User: The target is a DUF6795 domain-containing protein from Pseudomonadaceae.

Target sequence: MNRKSIFCCALLLTGLLTQGYAMAFSKTLYLFSEVEGTVLLDGKPVQGVEIEQEYHWHWKNEHRKNTVQSDAQGRFHLPAVTAKSLTAGFMPHEPVIGQRLTLRYQGKDHKGWVFTKHNYDDLGEVKNRPLKFVCELNSEPVAHPETETFGICVIQ

Starting nanobody, numbered sequentially along the chain: EVQLVESGGGVVQPGGSLRLSCAASGFIFGGQVMSWVRQAPGKGPEWVSSILDEEDIILYADSVKGRFTISRDNSKNTLYLQMNSLRPEDTALYYCARDAFFGRRLRYSVSSQGTLVTVSS

Here is the predicted structure of the unmutated complex.
Amino acid sequence: MNRKSIFCCALLLTGLLTQGYAMAFSKTLYLFSEVEGTVLLDGKPVQGVEIEQEYHWHWKNEHRKNTVQSDAQGRFHLPAVTAKSLTAGFMPHEPVIGQRLTLRYQGKDHKGWVFTKHNYDDLGEVKNRPLKFVCELNSEPVAHPETETFGICVIQ
Amino acid sequence: EVQLVESGGGVVQPGGSLRLSCAASGFIFGGQVMSWVRQAPGKGPEWVSSILDEEDIILYADSVKGRFTISRDNSKNTLYLQMNSLRPEDTALYYCARDAFFGRRLRYSVSSQGTLVTVSS
């Protein structure tokens, strides 16, 4: 048995174990779950509405904004916002993410979604419900008791 | 070790005023929706008011609108409730809660004693 071959195999196994260990502790954190929505004005789809997605990740003190626009059918899509962290995955801390969607149309701002997420789970905002919204611009932002959410966007 | 410590309760005549405080520790205060909830003797919990992190959304129960004012000081980790024009039906144990989304559907994790408000002649 060549000692160099045994050393090579041990290094490869150690490298594989450490890489597998790091991947097992590298957790995907969902800071804002995927959103699919439709914007209406008096029940009719509205193109060109600016949807500003904002979150505040308190653990990292990270503030980010992202903007999309509604299409000809009033639809908009926001991909899930995720992060990976070894420290957040196994170090105890409180998950707190402030979330907002602001819809802007013709110089007016509408509170679409105001929520504080207390977990890193995919679809953890409203326990395992997809964030599929209908947002009527000519409505007042209200509390939605059944989902414990606030704004003009109603989960379908 | 989440702690919420209420103070400022007492006995007051109808029409009087009290200011309640809620000192918070053991969690990120600035990122929380904070609420006041009250429980009158023999009744279930009643949501009173909520304030969102940025103070740009403040909500009140209809029974207290125009008489109560919620506020917060994030630099002191403190929530406040100014109660004016108090009525006998405002008599209750008042406590603050985190994560109470408008108090309407939440199961409160009450780890605090609250502060007693008694409104009587």

All structures and binding effects here are predictions, as none of these binders has been made or measured.

What do the binder edits F27→H and L59→F do together?

Advisor: This variant is predicted to bind worse than the start, which remains the incumbent. In the starting binder, F27 only grazes target E94, while L59 rests against target F150. The variant cannot be placed reliably on the target, so its contacts offer no explanation, and neither edit can be singled out.

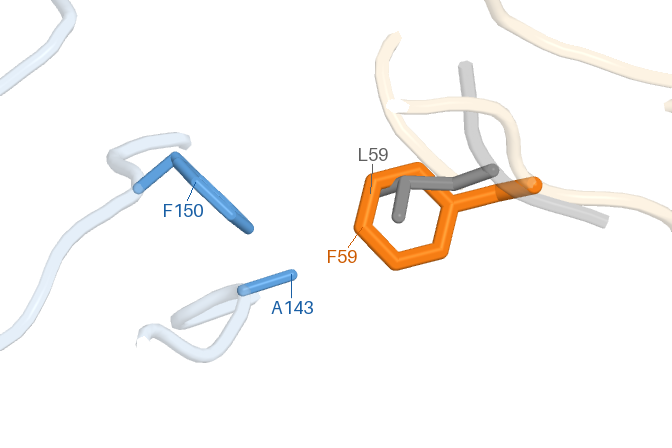
Binder edit L59→F near target A143 and F150, with the old side chain gray, the new one orange and target residues blue. Dashes in these pictures mark polar contacts in a single prediction; the text counts only contacts that most of the models share.

User: What about Q32→Y?

Advisor: It is predicted to stabilize the complex, and this variant becomes the incumbent. Glutamine hydrogen-bonds to target E94. Tyrosine keeps that bond and also lies against E94 and H118, both in target loops, so its ring probably adds packing without sacrificing the polar link. Elsewhere, binder D53 gains a salt bridge to target R100 and a hydrogen bond to target T116, while binder R104 leaves target P145.

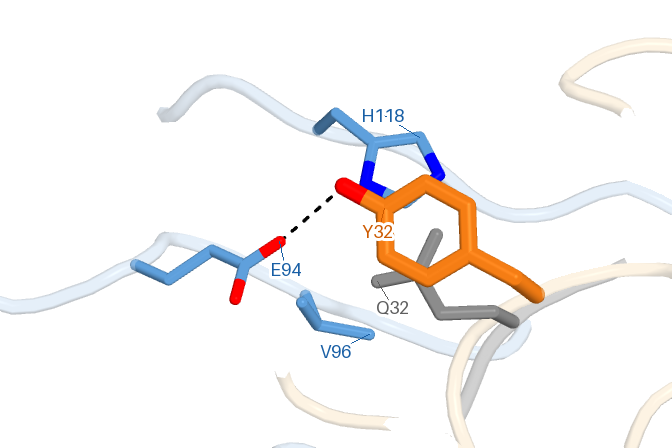
Binder edit Q32→Y with target E94, V96 and H118.

User: How does Y32→L compare?

Advisor: Leucine is predicted to bind far worse, so tyrosine stays. No dependable bound arrangement emerges. Leucine is hydrophobic but has neither a hydroxyl for target E94 nor a flat ring for target H118, which may explain the cost.

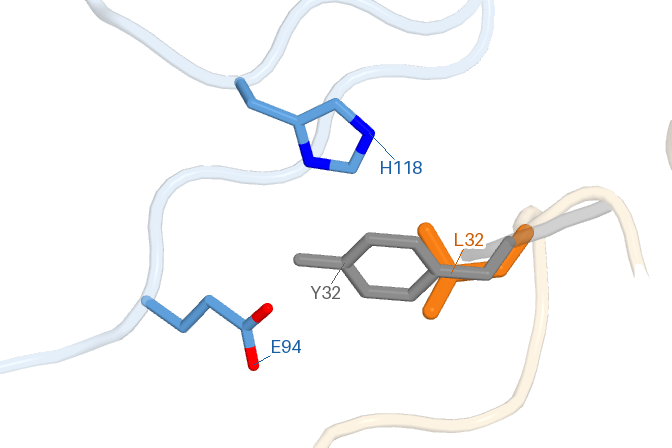
Binder edit Y32→L, overlaid on the incumbent's pose, with target E94 and H118.

User: What happens with L52→N and I57→P?

Advisor: The pair is computed to be favorable, and both edits are carried forward. Binder L52 packs against target V114, whereas N52 only brushes it and target R100. Binder I57 contacts target K111 and F150, while P57 sits against V114 and F150.

The binder's nearby acidic residues also change partners. E54 forms a salt bridge with target R100, and D56 gains one with target K111 plus a backbone hydrogen bond to R100. Binder D53 gives up its links to target R100 and T116. Proline restricts the backbone and asparagine suits turns, so the loop may present its acids better to these basic strand residues, though neither edit can be credited alone.

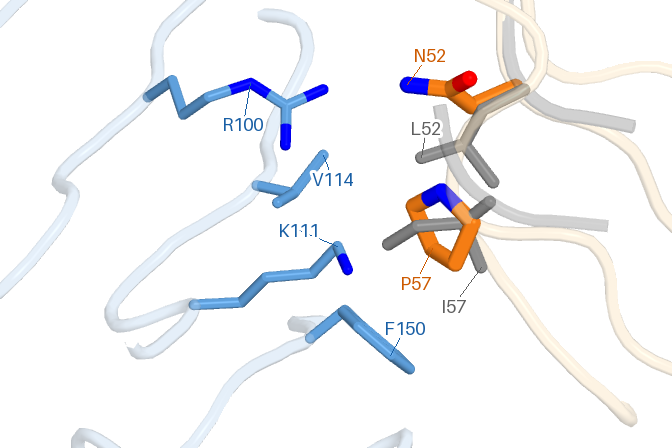
Binder edits L52→N and I57→P with target R100, K111, V114 and F150.

User: And P57→Y?

Advisor: That edit is predicted to be deleterious, and proline is kept. Tyrosine retains the contact with target F150 but not V114. Binder D56 loses its backbone bond to target R100, and binder L59 comes away from F150, while binder D53 regains its earlier partners. This partial reversal suggests that proline helps shape the loop.

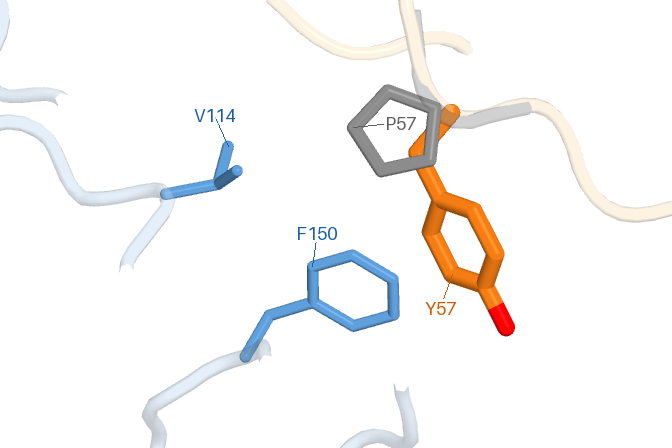
Binder edit P57→Y with target V114 and F150.

User: What does F101→G do?

Advisor: It is predicted to be roughly neutral, leaving the incumbent in place. The phenylalanine lies across target A143, H144, P145 and E148, while glycine hardly reaches E148. Apparently the ring contributes little overall, despite the surface it covers.

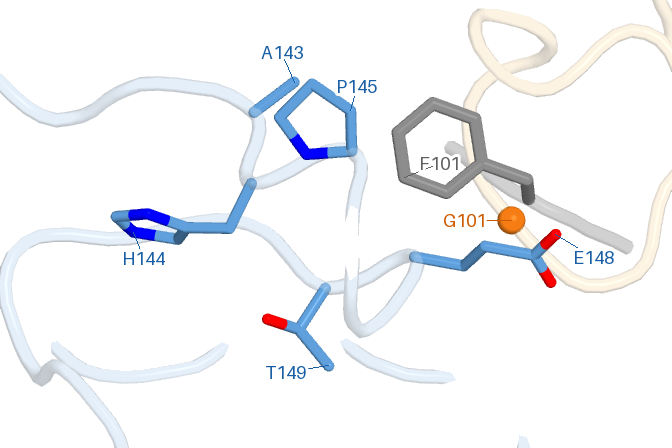
Binder edit F101→G with target A143, H144, P145, E148 and T149.

User: How does D56→R fare?

Advisor: It is predicted to destabilize the complex severely and is dropped. The aspartate pairs with target K111 and bonds through its backbone to target R100, whereas the variant has no convincing placement. A likely reason is that arginine brings positive charge to an already positive patch.

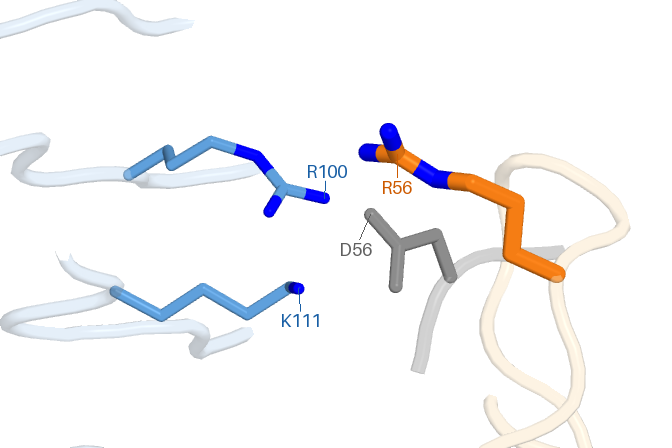
Binder edit D56→R, overlaid on the incumbent's pose, with target R100 and K111.

User: What does Y32→L do in the present incumbent?

Advisor: The variant is predicted to bind worse, so Y32 remains. Leucine touches target V96 in place of tyrosine's contacts with target E94 and H118, and binder I28 loses its hold on E94 and V96. New contacts appear, including a salt bridge from binder R98 to target E94, but they do not seem to compensate. Tyrosine is thus preferred to leucine in both backgrounds.

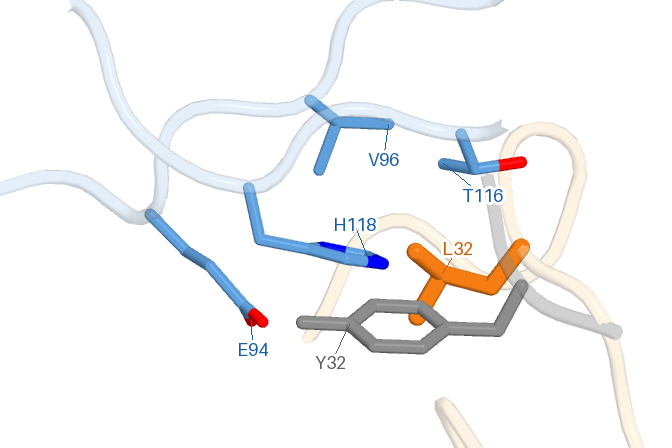
Binder edit Y32→L with target E94, V96, T116 and H118.

User: And F101→N?

Advisor: Asparagine is predicted to be beneficial and enters the incumbent. Where phenylalanine covers the target surface around P145, asparagine settles against target F115 and hydrogen-bonds to the backbone of target T116. Since removing the ring with glycine changes little, the gain plausibly comes from this new attachment to a strand, for which a short amide is well suited.

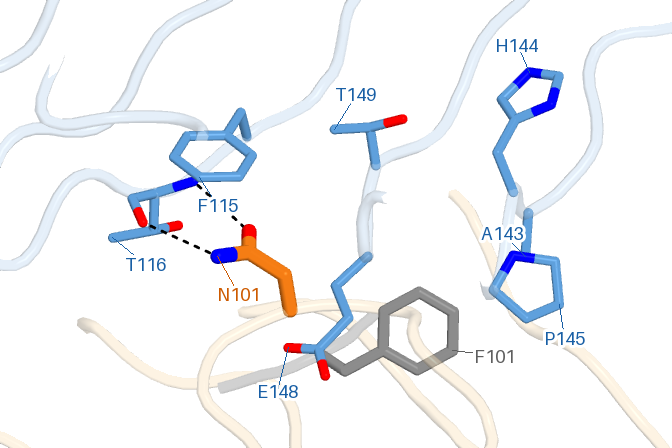
Binder edit F101→N with target F115, T116, A143, H144, P145 and E148.

User: What comes of E54→A with P57→M?

Advisor: Together they are computed to be strongly unfavorable, and neither is kept. Alanine cannot make the glutamate's salt bridge to target R100. Methionine reaches target K111 and V114 as well as F150, proline's partner in this incumbent. Binder D56 moves its salt bridge from K111 to R100 and loses its backbone bond. The wider packing and other added contacts seem not to repay the disrupted charge pairing, although the two edits' effects cannot be separated.

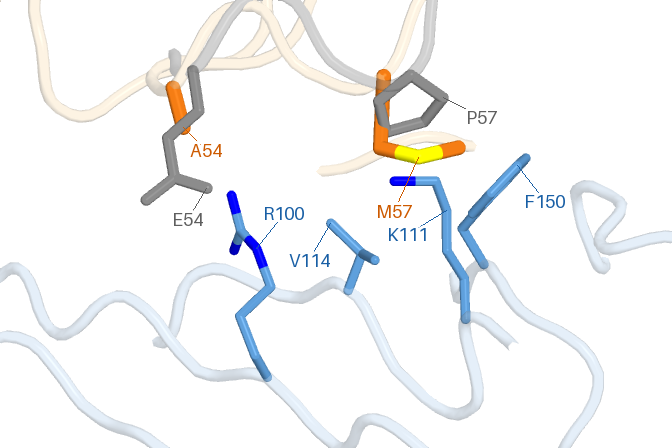
Binder edits E54→A and P57→M with target R100, K111, V114 and F150.

User: How about N101→K?

Advisor: With lysine the nanobody is predicted to bind worse, so asparagine stays. Lysine lies against target E148, giving up the F115 packing and the T116 backbone bond on the target. It shows no salt bridge with E148, so an opposite charge nearby appears to be a poor substitute for a well-placed hydrogen bond.

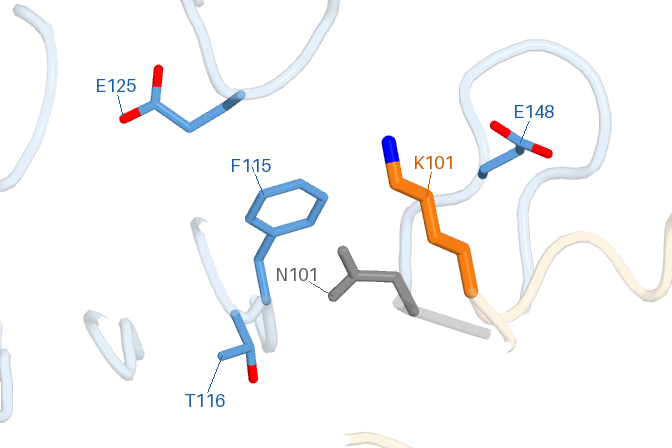
Binder edit N101→K with target F115, T116, E125 and E148.

User: What is the effect of F27→M and G31→S?

Advisor: The pair is predicted to destabilize the complex and is set aside. Binder F27 skims target E94, and methionine finds no lasting partner. Binder G31 touches the target only lightly, whereas serine hydrogen-bonds to target H58 and leans on target V96. However, binder I28 loses its backbone bond and packing with E94. That loss may outweigh the new bond, and either edit could be responsible.

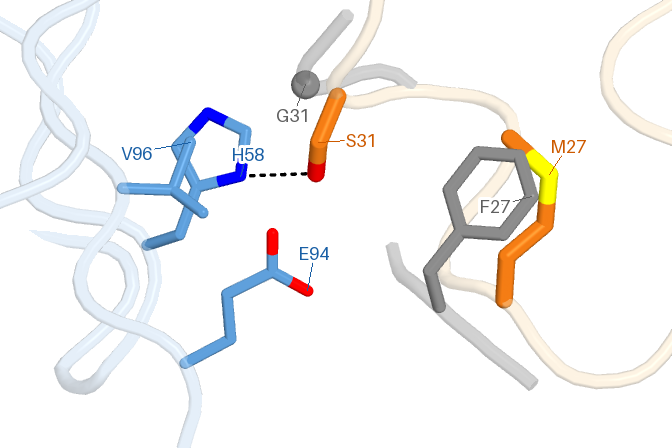
Binder edits F27→M and G31→S with target H58, E94 and V96.

User: What about I28→N?

Advisor: It is predicted to bind about as well, and the incumbent is unchanged. Asparagine loses isoleucine's packing against target E94 and V96 but preserves the backbone hydrogen bond to E94, suggesting that the packing is dispensable.

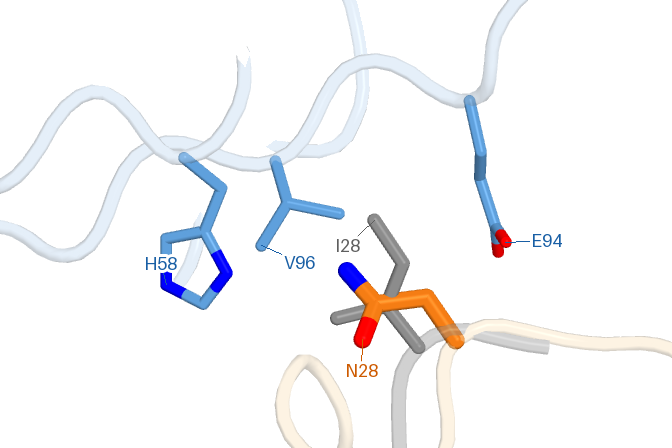
Binder edit I28→N with target H58, E94 and V96.

User: And I28→T?

Advisor: This is also predicted to be about neutral, so isoleucine is retained. Threonine trades the packing for a side-chain hydrogen bond to target E94. Isoleucine, asparagine and threonine all keep the backbone bond, so the main chain may matter more here than the side chain.

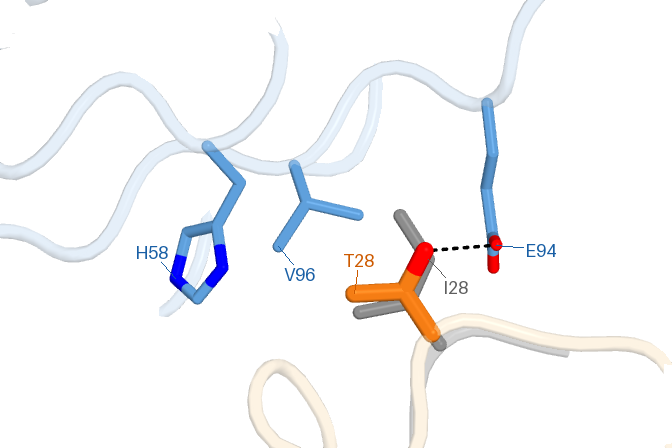
Binder edit I28→T with target H58, E94 and V96.

User: What do Y32→E and D56→E do together?

Advisor: They are predicted to be highly deleterious, and the incumbent stands. Binder Y32 engages target E94 and H118, and binder D56 engages target R100 and K111, but the variant yields no trustworthy complex for comparison. Glutamate at 32 removes the ring and could repel E94, while at 56 it keeps the charge but lengthens the reach. Their shares of the loss are unknown.

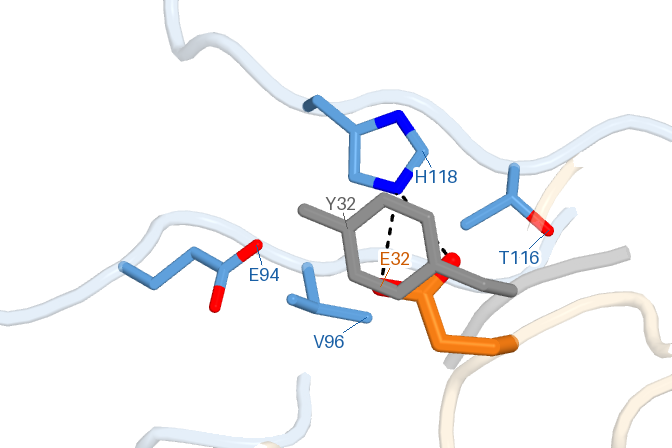
Binder edit Y32→E with target E94, V96, T116 and H118.

User: Which design comes out best overall?

Advisor: The variant carrying Q32→Y, L52→N, I57→P and F101→N. It is predicted to bind far better than the start, with moderate confidence in its modelled interface.

Its sequence is: EVQLVESGGGVVQPGGSLRLSCAASGFIFGGYVMSWVRQAPGKGPEWVSSINDEEDPILYADSVKGRFTISRDNSKNTLYLQMNSLRPEDTALYYCARDANFGRRLRYSVSSQGTLVTVSS

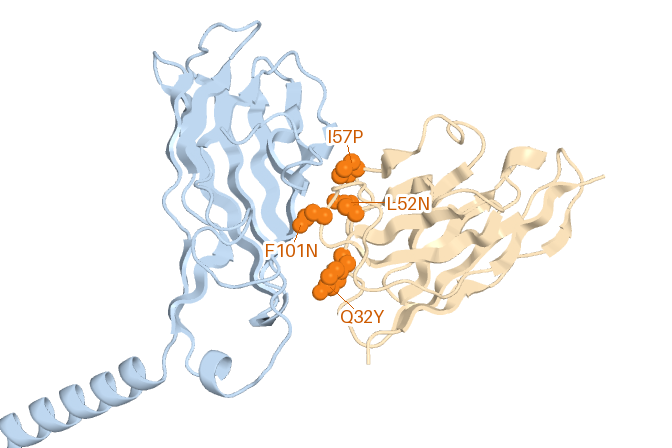
The whole final complex, with the target pale blue, the binder pale orange and side chains that differ from the start as orange spheres.

User: What does this target want from a binder?

Advisor: The predictions favor tyrosine at binder position 32, bonding to target E94 and packing against target H118, and a short amide at 101 that reaches target F115 and the T116 backbone. They favor acidic residues at binder 54 and 56, facing target R100 and K111, in a loop with asparagine at 52 and proline at 57. Binder P57, L59 and F102 supply nonpolar packing around target F150. Binder position 28 accepts several side chains while its backbone bonds to target E94.

They disfavor leucine at binder 32, arginine at 56, tyrosine at 57 and lysine at 101. Added contacts also tend not to pay when they come at the expense of the salt bridges or backbone hydrogen bonds already in place.